Variants of a minibinder against acyl-CoA thioesterase

Our target is an acyl-CoA thioesterase, taken here as this sequence: MATPDPTPDRHGGGRVAAVERRVEWHDTDAAGHQHHSAVLRWAEDAEAELLRRHGLSHLFGRTPRVRHEVDYRARLRFGERVLARLWVVRVGRASLQYAFTVHGEAGLAAEGRVVVAHAALDAPAATPWPDDVRSTLDAVAGVGGR

The starting minibinder has this sequence: VERLRRQLAITERQIPATQAAIDRAYAAERRLGRQDPRIDRRLDRLHVALVELFSRRRRLREAIARVERGQN

The two are predicted to dock like this:
């Protein structure tokens, strides 16, 4: 009896998280194309995977969203398979910027950036990343080979 | 209550001013064509400031609501 042995993911060496999804009914608007908020949800799914993979799950609930920028390149239809990828592009003292892409079956459908800050929910201020978290984020980002 | 409302008005003006500064920093980065450590630090400070302004706005709104309920 054999357990399936998945092919190792060689893309990005763990620095890029990817999730596969399908466009579901709740992802579409009345005209049958994806609602723009679906793209943000898929990016957050990939963010969660990135954080889990690198031992950063304790950050859930501690990184309020500060900014989103999204360019929509193509429409996605109900039932279409999508691949969302997300990676770190900038680590600040108390903020973190991701880039992401969403590909549909015909190619790139959306791309953008997300900025989060380090702060507990309802905290009055953002705080610096703890040193161990900062070191992990820098390694994930690959900044200056640091 | 009037002091709290003045503080709220200041905070509410600071939010779009901070957002505009973020837009300008990204525009400067686009003109430069590469990441720059000085722009990175500025963006970090501005994004952190925005989080603090959002929190302050919420607290001031809550404080005003409490005072107005207690005055009834």
């Amino acid at each position: 009896m054999a357990t399936p042995d998945p092919t190792p993911d060689r893309h990005g060496g763990g620095r890029v998280a990817a999730v596969e999804r399908r466009v579901e009914w709740h992802d579409t608007d009345a005209a049958g194309h994806q609602h723009h908020s679906a793209v943000l949800r898929w990016a957050e799914d990939a963010e969660a995977e990135l954080l889990r993979r690198h031992g950063l799950s304790h950050l859930f609930g501690r990184t309020p969203r500060v900014r989103h920028e999204v360019d929509y390149r193509a429409r996605l239809r109900f039932g279409e398979r999508v691949l969302a990828r997300l990676w770190v592009v900038r680590v600040g003292r108390a903020s973190l910027q991701y880039a992401f892409t969403v590909h549909g079956e015909a190619g790139l459908a959306a791309e953008g950036r997300v900025v989060v800050a380090h702060a507990a929910l309802d905290a009055p201020a953002a705080t610096p990343w703890p040193d161990d978290v900062r070191s992990t984020l820098d390694a994930v980002a690959g900044v200056g080979g640091r | 209550v009037e002091r709290l409302r003045r503080q709220l008005a200041i905070t509410e003006r600071q939010i779009p001013a901070t957002q505009a500064a973020i837009d300008r920093a990204y525009a400067a980065e686009r003109r430069l064509g590469r990441q720059d450590p000085r722009i990175d630090r500025r963006l970090d400070r501005l994004h952190v400031a925005l989080v603090e302004l959002f929190s302050r706005r919420r607290r001031l709104r809550e404080a005003i609501a409490r005072v107005e309920r207690g005055q009834n």

Every structure and binding outcome here is a computed prediction, with no laboratory measurement behind it.

We begin with D40N, in the binder's second helix, and it is predicted to improve binding. The aspartate lies against target R90 and forms a salt bridge with it. Asparagine keeps the packing and makes a hydrogen bond instead. Giving up a charge pair may seem costly, but a neutral amide is easier to draw out of water, which may tip the balance. N40 goes into the working design.

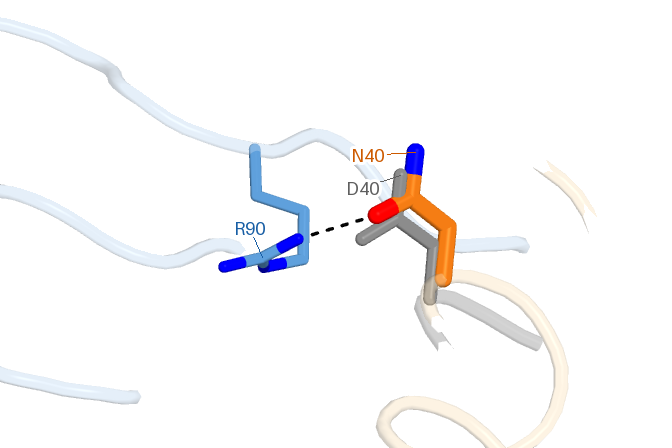
Binder mutation D40N beside target R90, with the old side chain in gray, the new one in orange and the target in blue. Dashes in these pictures mark polar contacts in a single prediction; the description keeps to bonds found in a majority of the models.

One turn along the same helix comes D44T, which is predicted to impair binding severely. Binder D44 nestles against target G92 and R93, hydrogen bonding to the backbone of R93, A94 and S95 and to the S95 side chain. With threonine, the binder cannot be placed reliably on the target. A short, branched alcohol probably cannot stand in for that carboxylate, so D44 stays.

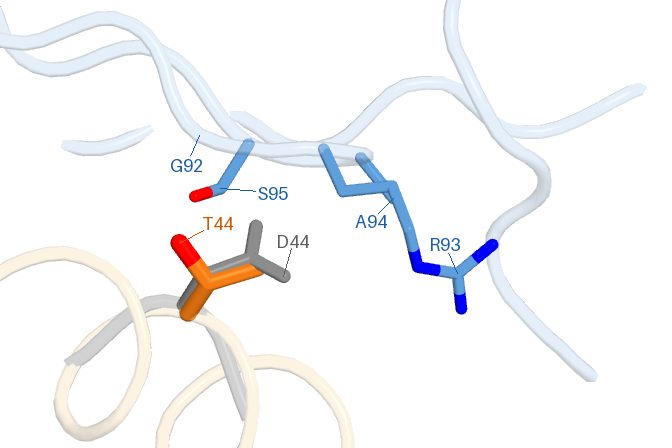
D44T, overlaid on the earlier design's pose, with target G92, R93, A94 and S95.

In the binder's first helix, R30M underperforms in silico. The arginine only grazes target M1, and methionine finds no lasting partner on the target. The contacts do not explain this loss, and the working design keeps R30.

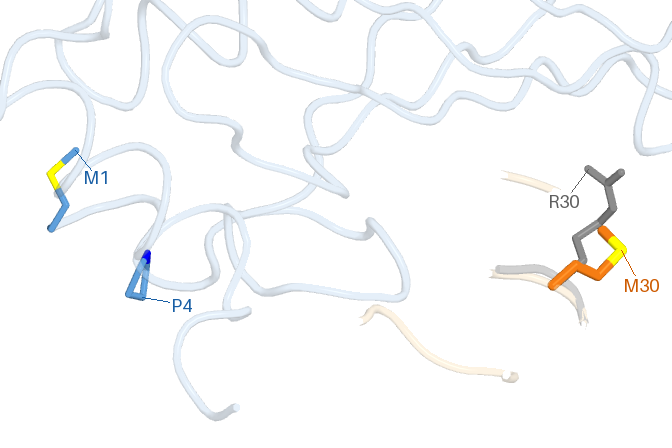
R30M, shown with target M1 and P4.

Back on the second helix, L43Q is expected to hurt a great deal. Leucine rests against target R90, whereas glutamine hydrogen bonds to it. Elsewhere, binder Y26 loses its hydrogen bond to target Q97, and binder Q35 loses its bond to the backbone of target V89. Binder R30 gains a salt bridge with target E69 but also approaches the positive R67. The leucine may therefore help seat the surrounding interface, and it is retained.

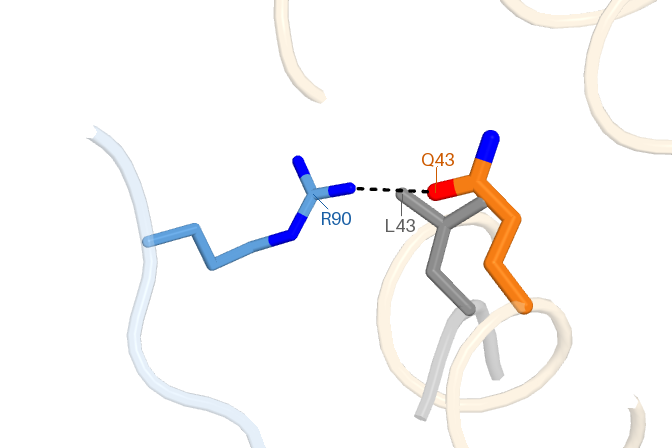
L43Q next to target R90.

The next step, Y26F in the first helix, outperforms the working design in silico. Removing the hydroxyl removes the hydrogen bond to target Q97, and the ring now packs against both Q97 and target R67. A plain aromatic face appears to suit the carbon portions of these long side chains better. F26 is carried forward alongside N40.

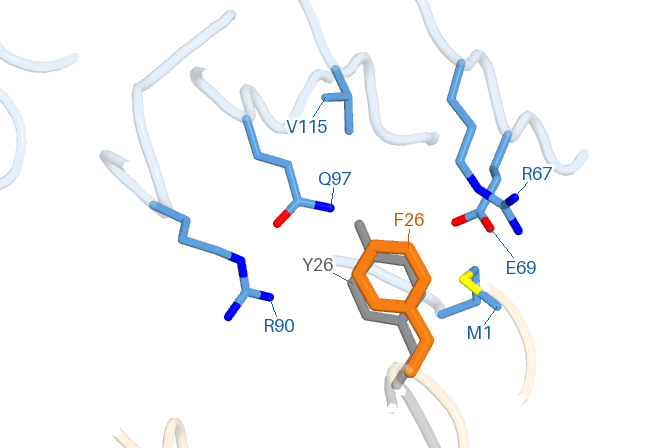
Y26F among target M1, R67, E69, R90, Q97 and V115.

E52K reverses a charge on the binder's second helix and is predicted to be tolerated, with essentially no change. Glutamate leans on target A125, while lysine just brushes target P124. Neither that packing nor the sign of the charge seems to matter much, and the working design keeps E52.

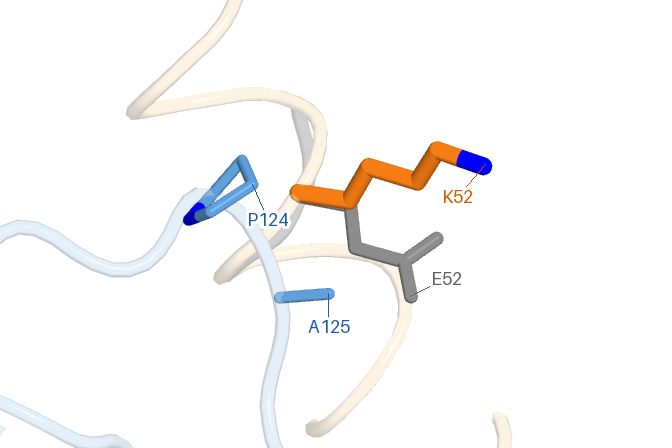
E52K with target P124 and A125.

Now we come to Q35R, in the loop between the binder's helices, which is far inferior by the score. Arginine preserves the glutamine's hydrogen bond to the backbone of target V89 and its packing against target R90. However, it puts a positive charge beside R90, and binder F26 loses its contact with target R67. Repulsion between the arginines is a plausible cause, and Q35 remains.

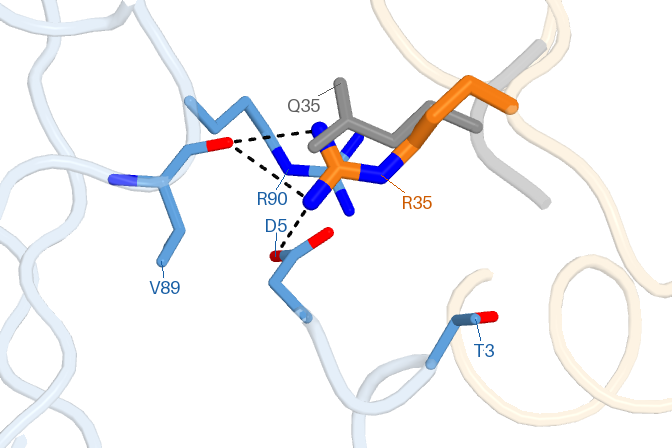
Q35R, drawn with target T3, D5, V89 and R90.

D23W, on the first helix, is predicted to be highly damaging. The aspartate forms a salt bridge with target R67, although it also sits near the negative charge of target E69. With tryptophan, no dependable bound arrangement emerges. The lost charge pair, the added bulk or both could be responsible, and the mutation is left behind.

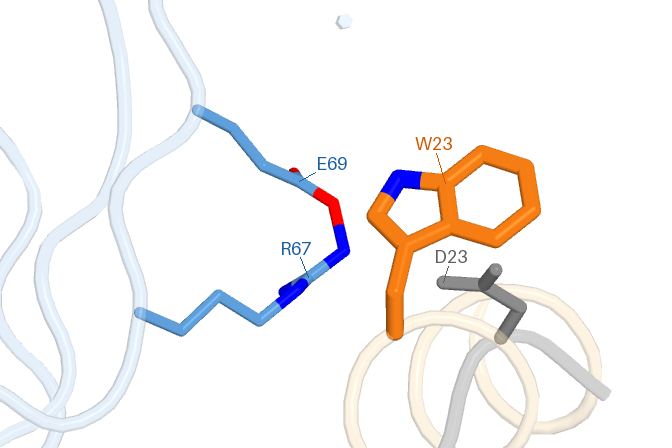
D23W alongside target R67 and E69.

N40D restores the starting residue at binder position 40, now in the presence of F26, and it underperforms by a wide margin in silico. The salt bridge with target R90 returns in place of the hydrogen bond, while binder Q35 stops packing against that arginine. The comparison thus favors asparagine in both directions, a reminder that a salt bridge need not beat a neutral hydrogen bond. We continue with N40.

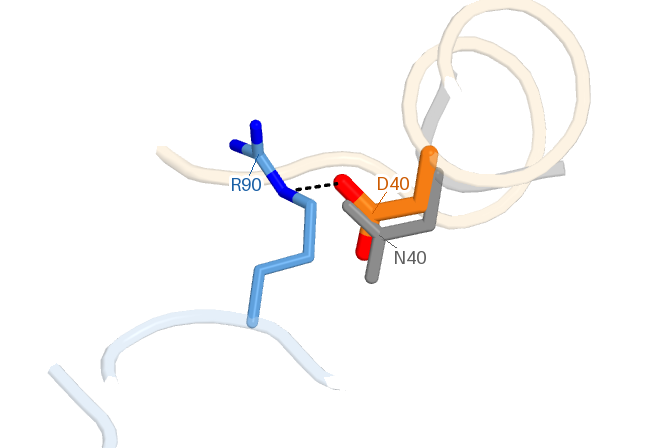
N40D and target R90.

With V48A, on the second helix, predicted binding is greatly impaired. Valine sits against target A126, and once it is trimmed to alanine the binder has no well-defined position on the target. This suggests that even a small nonpolar contact can do much to support the helix against the target's loop. V48 is kept.

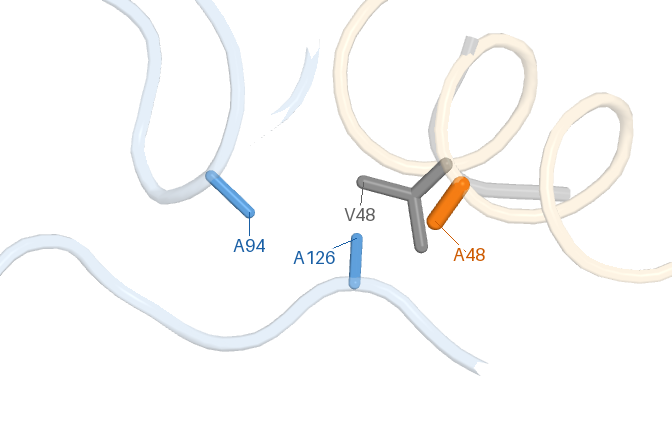
V48A with target A94 and A126.

Two residues along, L50Y is expected to hurt badly. Binder L50 meets target V66, a natural pairing of aliphatic side chains. The tyrosine variant yields no trustworthy model of the complex, so we can only infer that a longer, rigid ring with a polar tip fits poorly against this strand. The leucine stays.

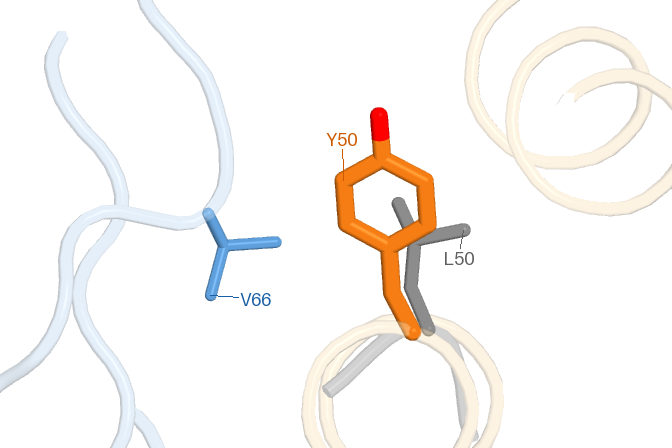
L50Y beside target V66.

At the neighboring binder position, V51Y is predicted to improve binding greatly. Valine only skims target V66, A117, P124 and A126. Tyrosine reaches in to pack against target P64, A117, A119, A125 and A126, and it hydrogen bonds to the backbone of target A123. Binder E52 also gains a bond to the backbone of target A126, although binder F26 and Q35 lose their packing against target R67 and R90, respectively. The ring seems to fill a hollow lined with proline and alanine that valine leaves largely empty. Y51 joins N40 and F26 in the working design.

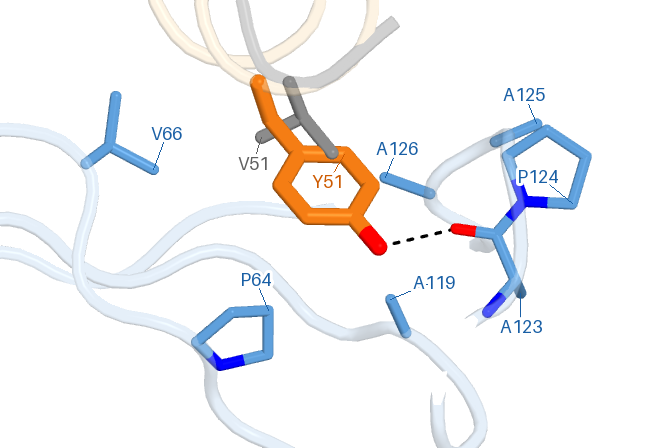
V51Y among target P64, V66, A119, A123, P124, A125 and A126.

Right beside it on the helix, E52F comes out about level by the score. The glutamate's packing against target A125 and its bond to the backbone of target A126 give way to a glancing contact with target P124. Binder Y51 also picks up packing against P124. These changes may offset each other or simply count for little, and the mutation is not adopted.

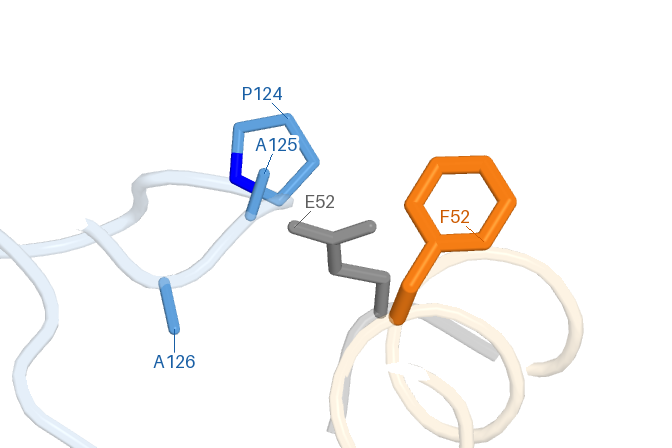
E52F, shown with target P124, A125 and A126.

L43E places an acid on the second helix and is predicted to be very damaging. Glutamate still lies against target R90, as leucine does, and adds a salt bridge to it. But binder N40 loses its hydrogen bond to R90, and binder E29 switches its salt bridge from R90 to target R113. As with glutamine, a polar residue here seems to win a bond of its own at its neighbors' expense. L43 remains in place.

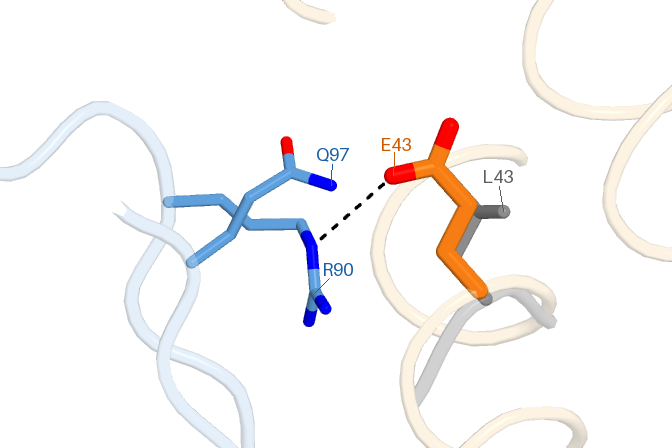
L43E with target R90 and Q97.

The following step, D44M on the same helix, is far inferior to the working design by the score. Methionine is flexible, but it has no oxygens on its side chain to take over the aspartate's hydrogen bonds with target R93, A94 and S95. That is probably why the binder's placement becomes uncertain, and the aspartate is retained.

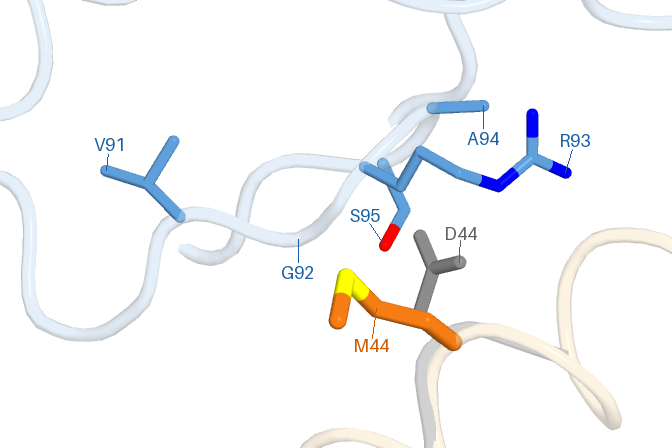
D44M, superimposed on the earlier design's pose, with target V91, G92, R93, A94 and S95.

E52W is expected neither to help nor to hurt appreciably. Tryptophan keeps the contact with target A125 but lacks the bond to the backbone of target A126, and binder Y51 again gains packing against target P124. Acidic, basic and aromatic residues all fare about alike here, which suggests that this side chain bears little of the load. E52 stays.

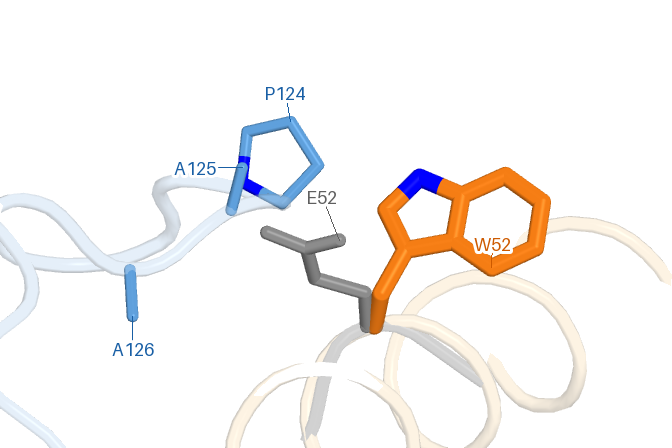
E52W near target P124, A125 and A126.

N40W, on the second helix, underperforms heavily in silico. Tryptophan spreads across target R90, V91 and Q97, and trades the hydrogen bond with R90 for one with the backbone of V91. Meanwhile, binder F26 comes away from target Q97, binder L43 comes away from target R90, and binder Q35 loses its bond to the backbone of target V89. The large ring appears to crowd out contacts worth more than those it adds, so the working design keeps N40.

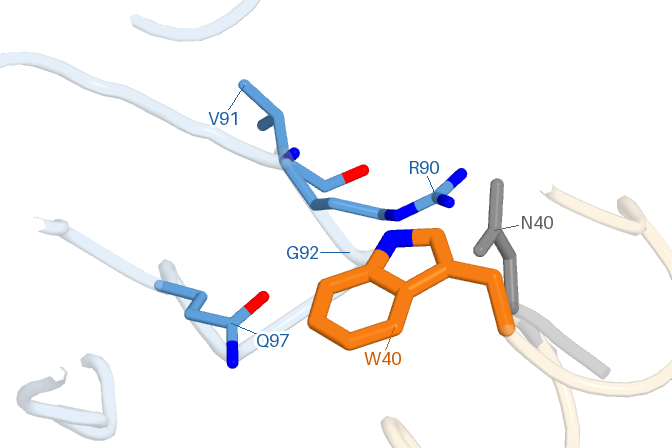
N40W amid target R90, V91, G92 and Q97.

D44L, a turn further along, is predicted to impair binding sharply. Leucine branches much as aspartate does, yet its side chain cannot hydrogen bond to target R93, A94 or S95, and no convincing complex is modelled. Taken with threonine and methionine, this suggests that the site depends on the aspartate's hydrogen bonding and that shape alone is insufficient. D44 is kept.

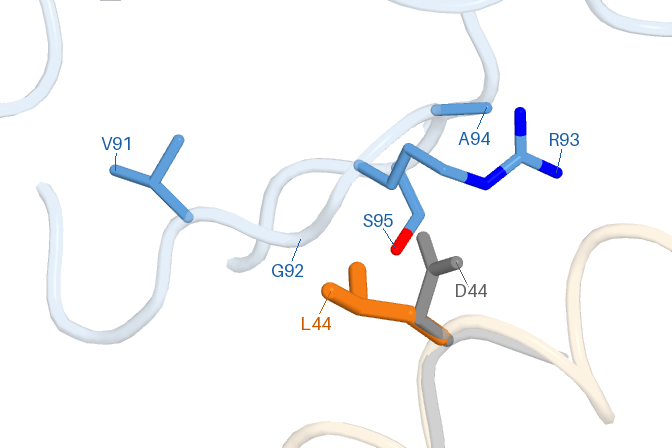
D44L, placed on the earlier design's pose, with target V91, G92, R93, A94 and S95.

The best design overall carries Y26F, D40N and V51Y. It far outperforms the start in silico, and its interface is predicted with confidence. Its sequence is: VERLRRQLAITERQIPATQAAIDRAFAAERRLGRQDPRINRRLDRLHVALYELFSRRRRLREAIARVERGQN

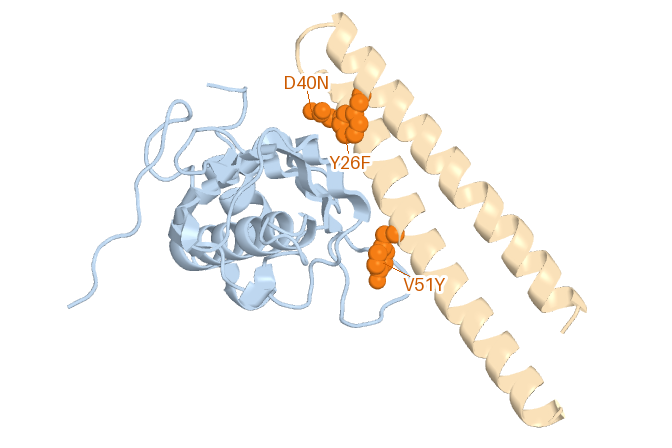
The whole final complex, with the target in pale blue, the binder in pale orange and the side chains that differ from the start as orange spheres.

So what does this target want from a binder? The predictions favor two anchors on the second helix. One is an aspartate at 44, hydrogen bonding to the target from R93 to S95. The other is a tyrosine at 51, reaching among target P64 and the nearby alanines to the backbone of A123. Between them, they favor aliphatic side chains of moderate size, valine at 48 and leucine at 50. Binder I22, H47 and S55 also touch the target in the model, but no step tests them.

Around target R90, the preferred set is a neutral asparagine at binder position 40, a leucine at 43 and a glutamine at 35, with binder E29 supplying the salt bridge. On the first helix, the predictions favor aspartate at 23 opposite target R67 and phenylalanine at 26 against target Q97. They also prefer arginine to methionine at 30, for no evident reason at the interface. Binder position 52 accepts every side chain tried.

By these predictions, a binder should avoid replacing the aspartate at 44, shrinking the valine at 48, or putting large aromatic rings at 23, 40 or 50. Near target R90, it should avoid a positive charge at 35, an acid at 40 and a polar side chain at 43, since each comes with the loss of neighboring contacts.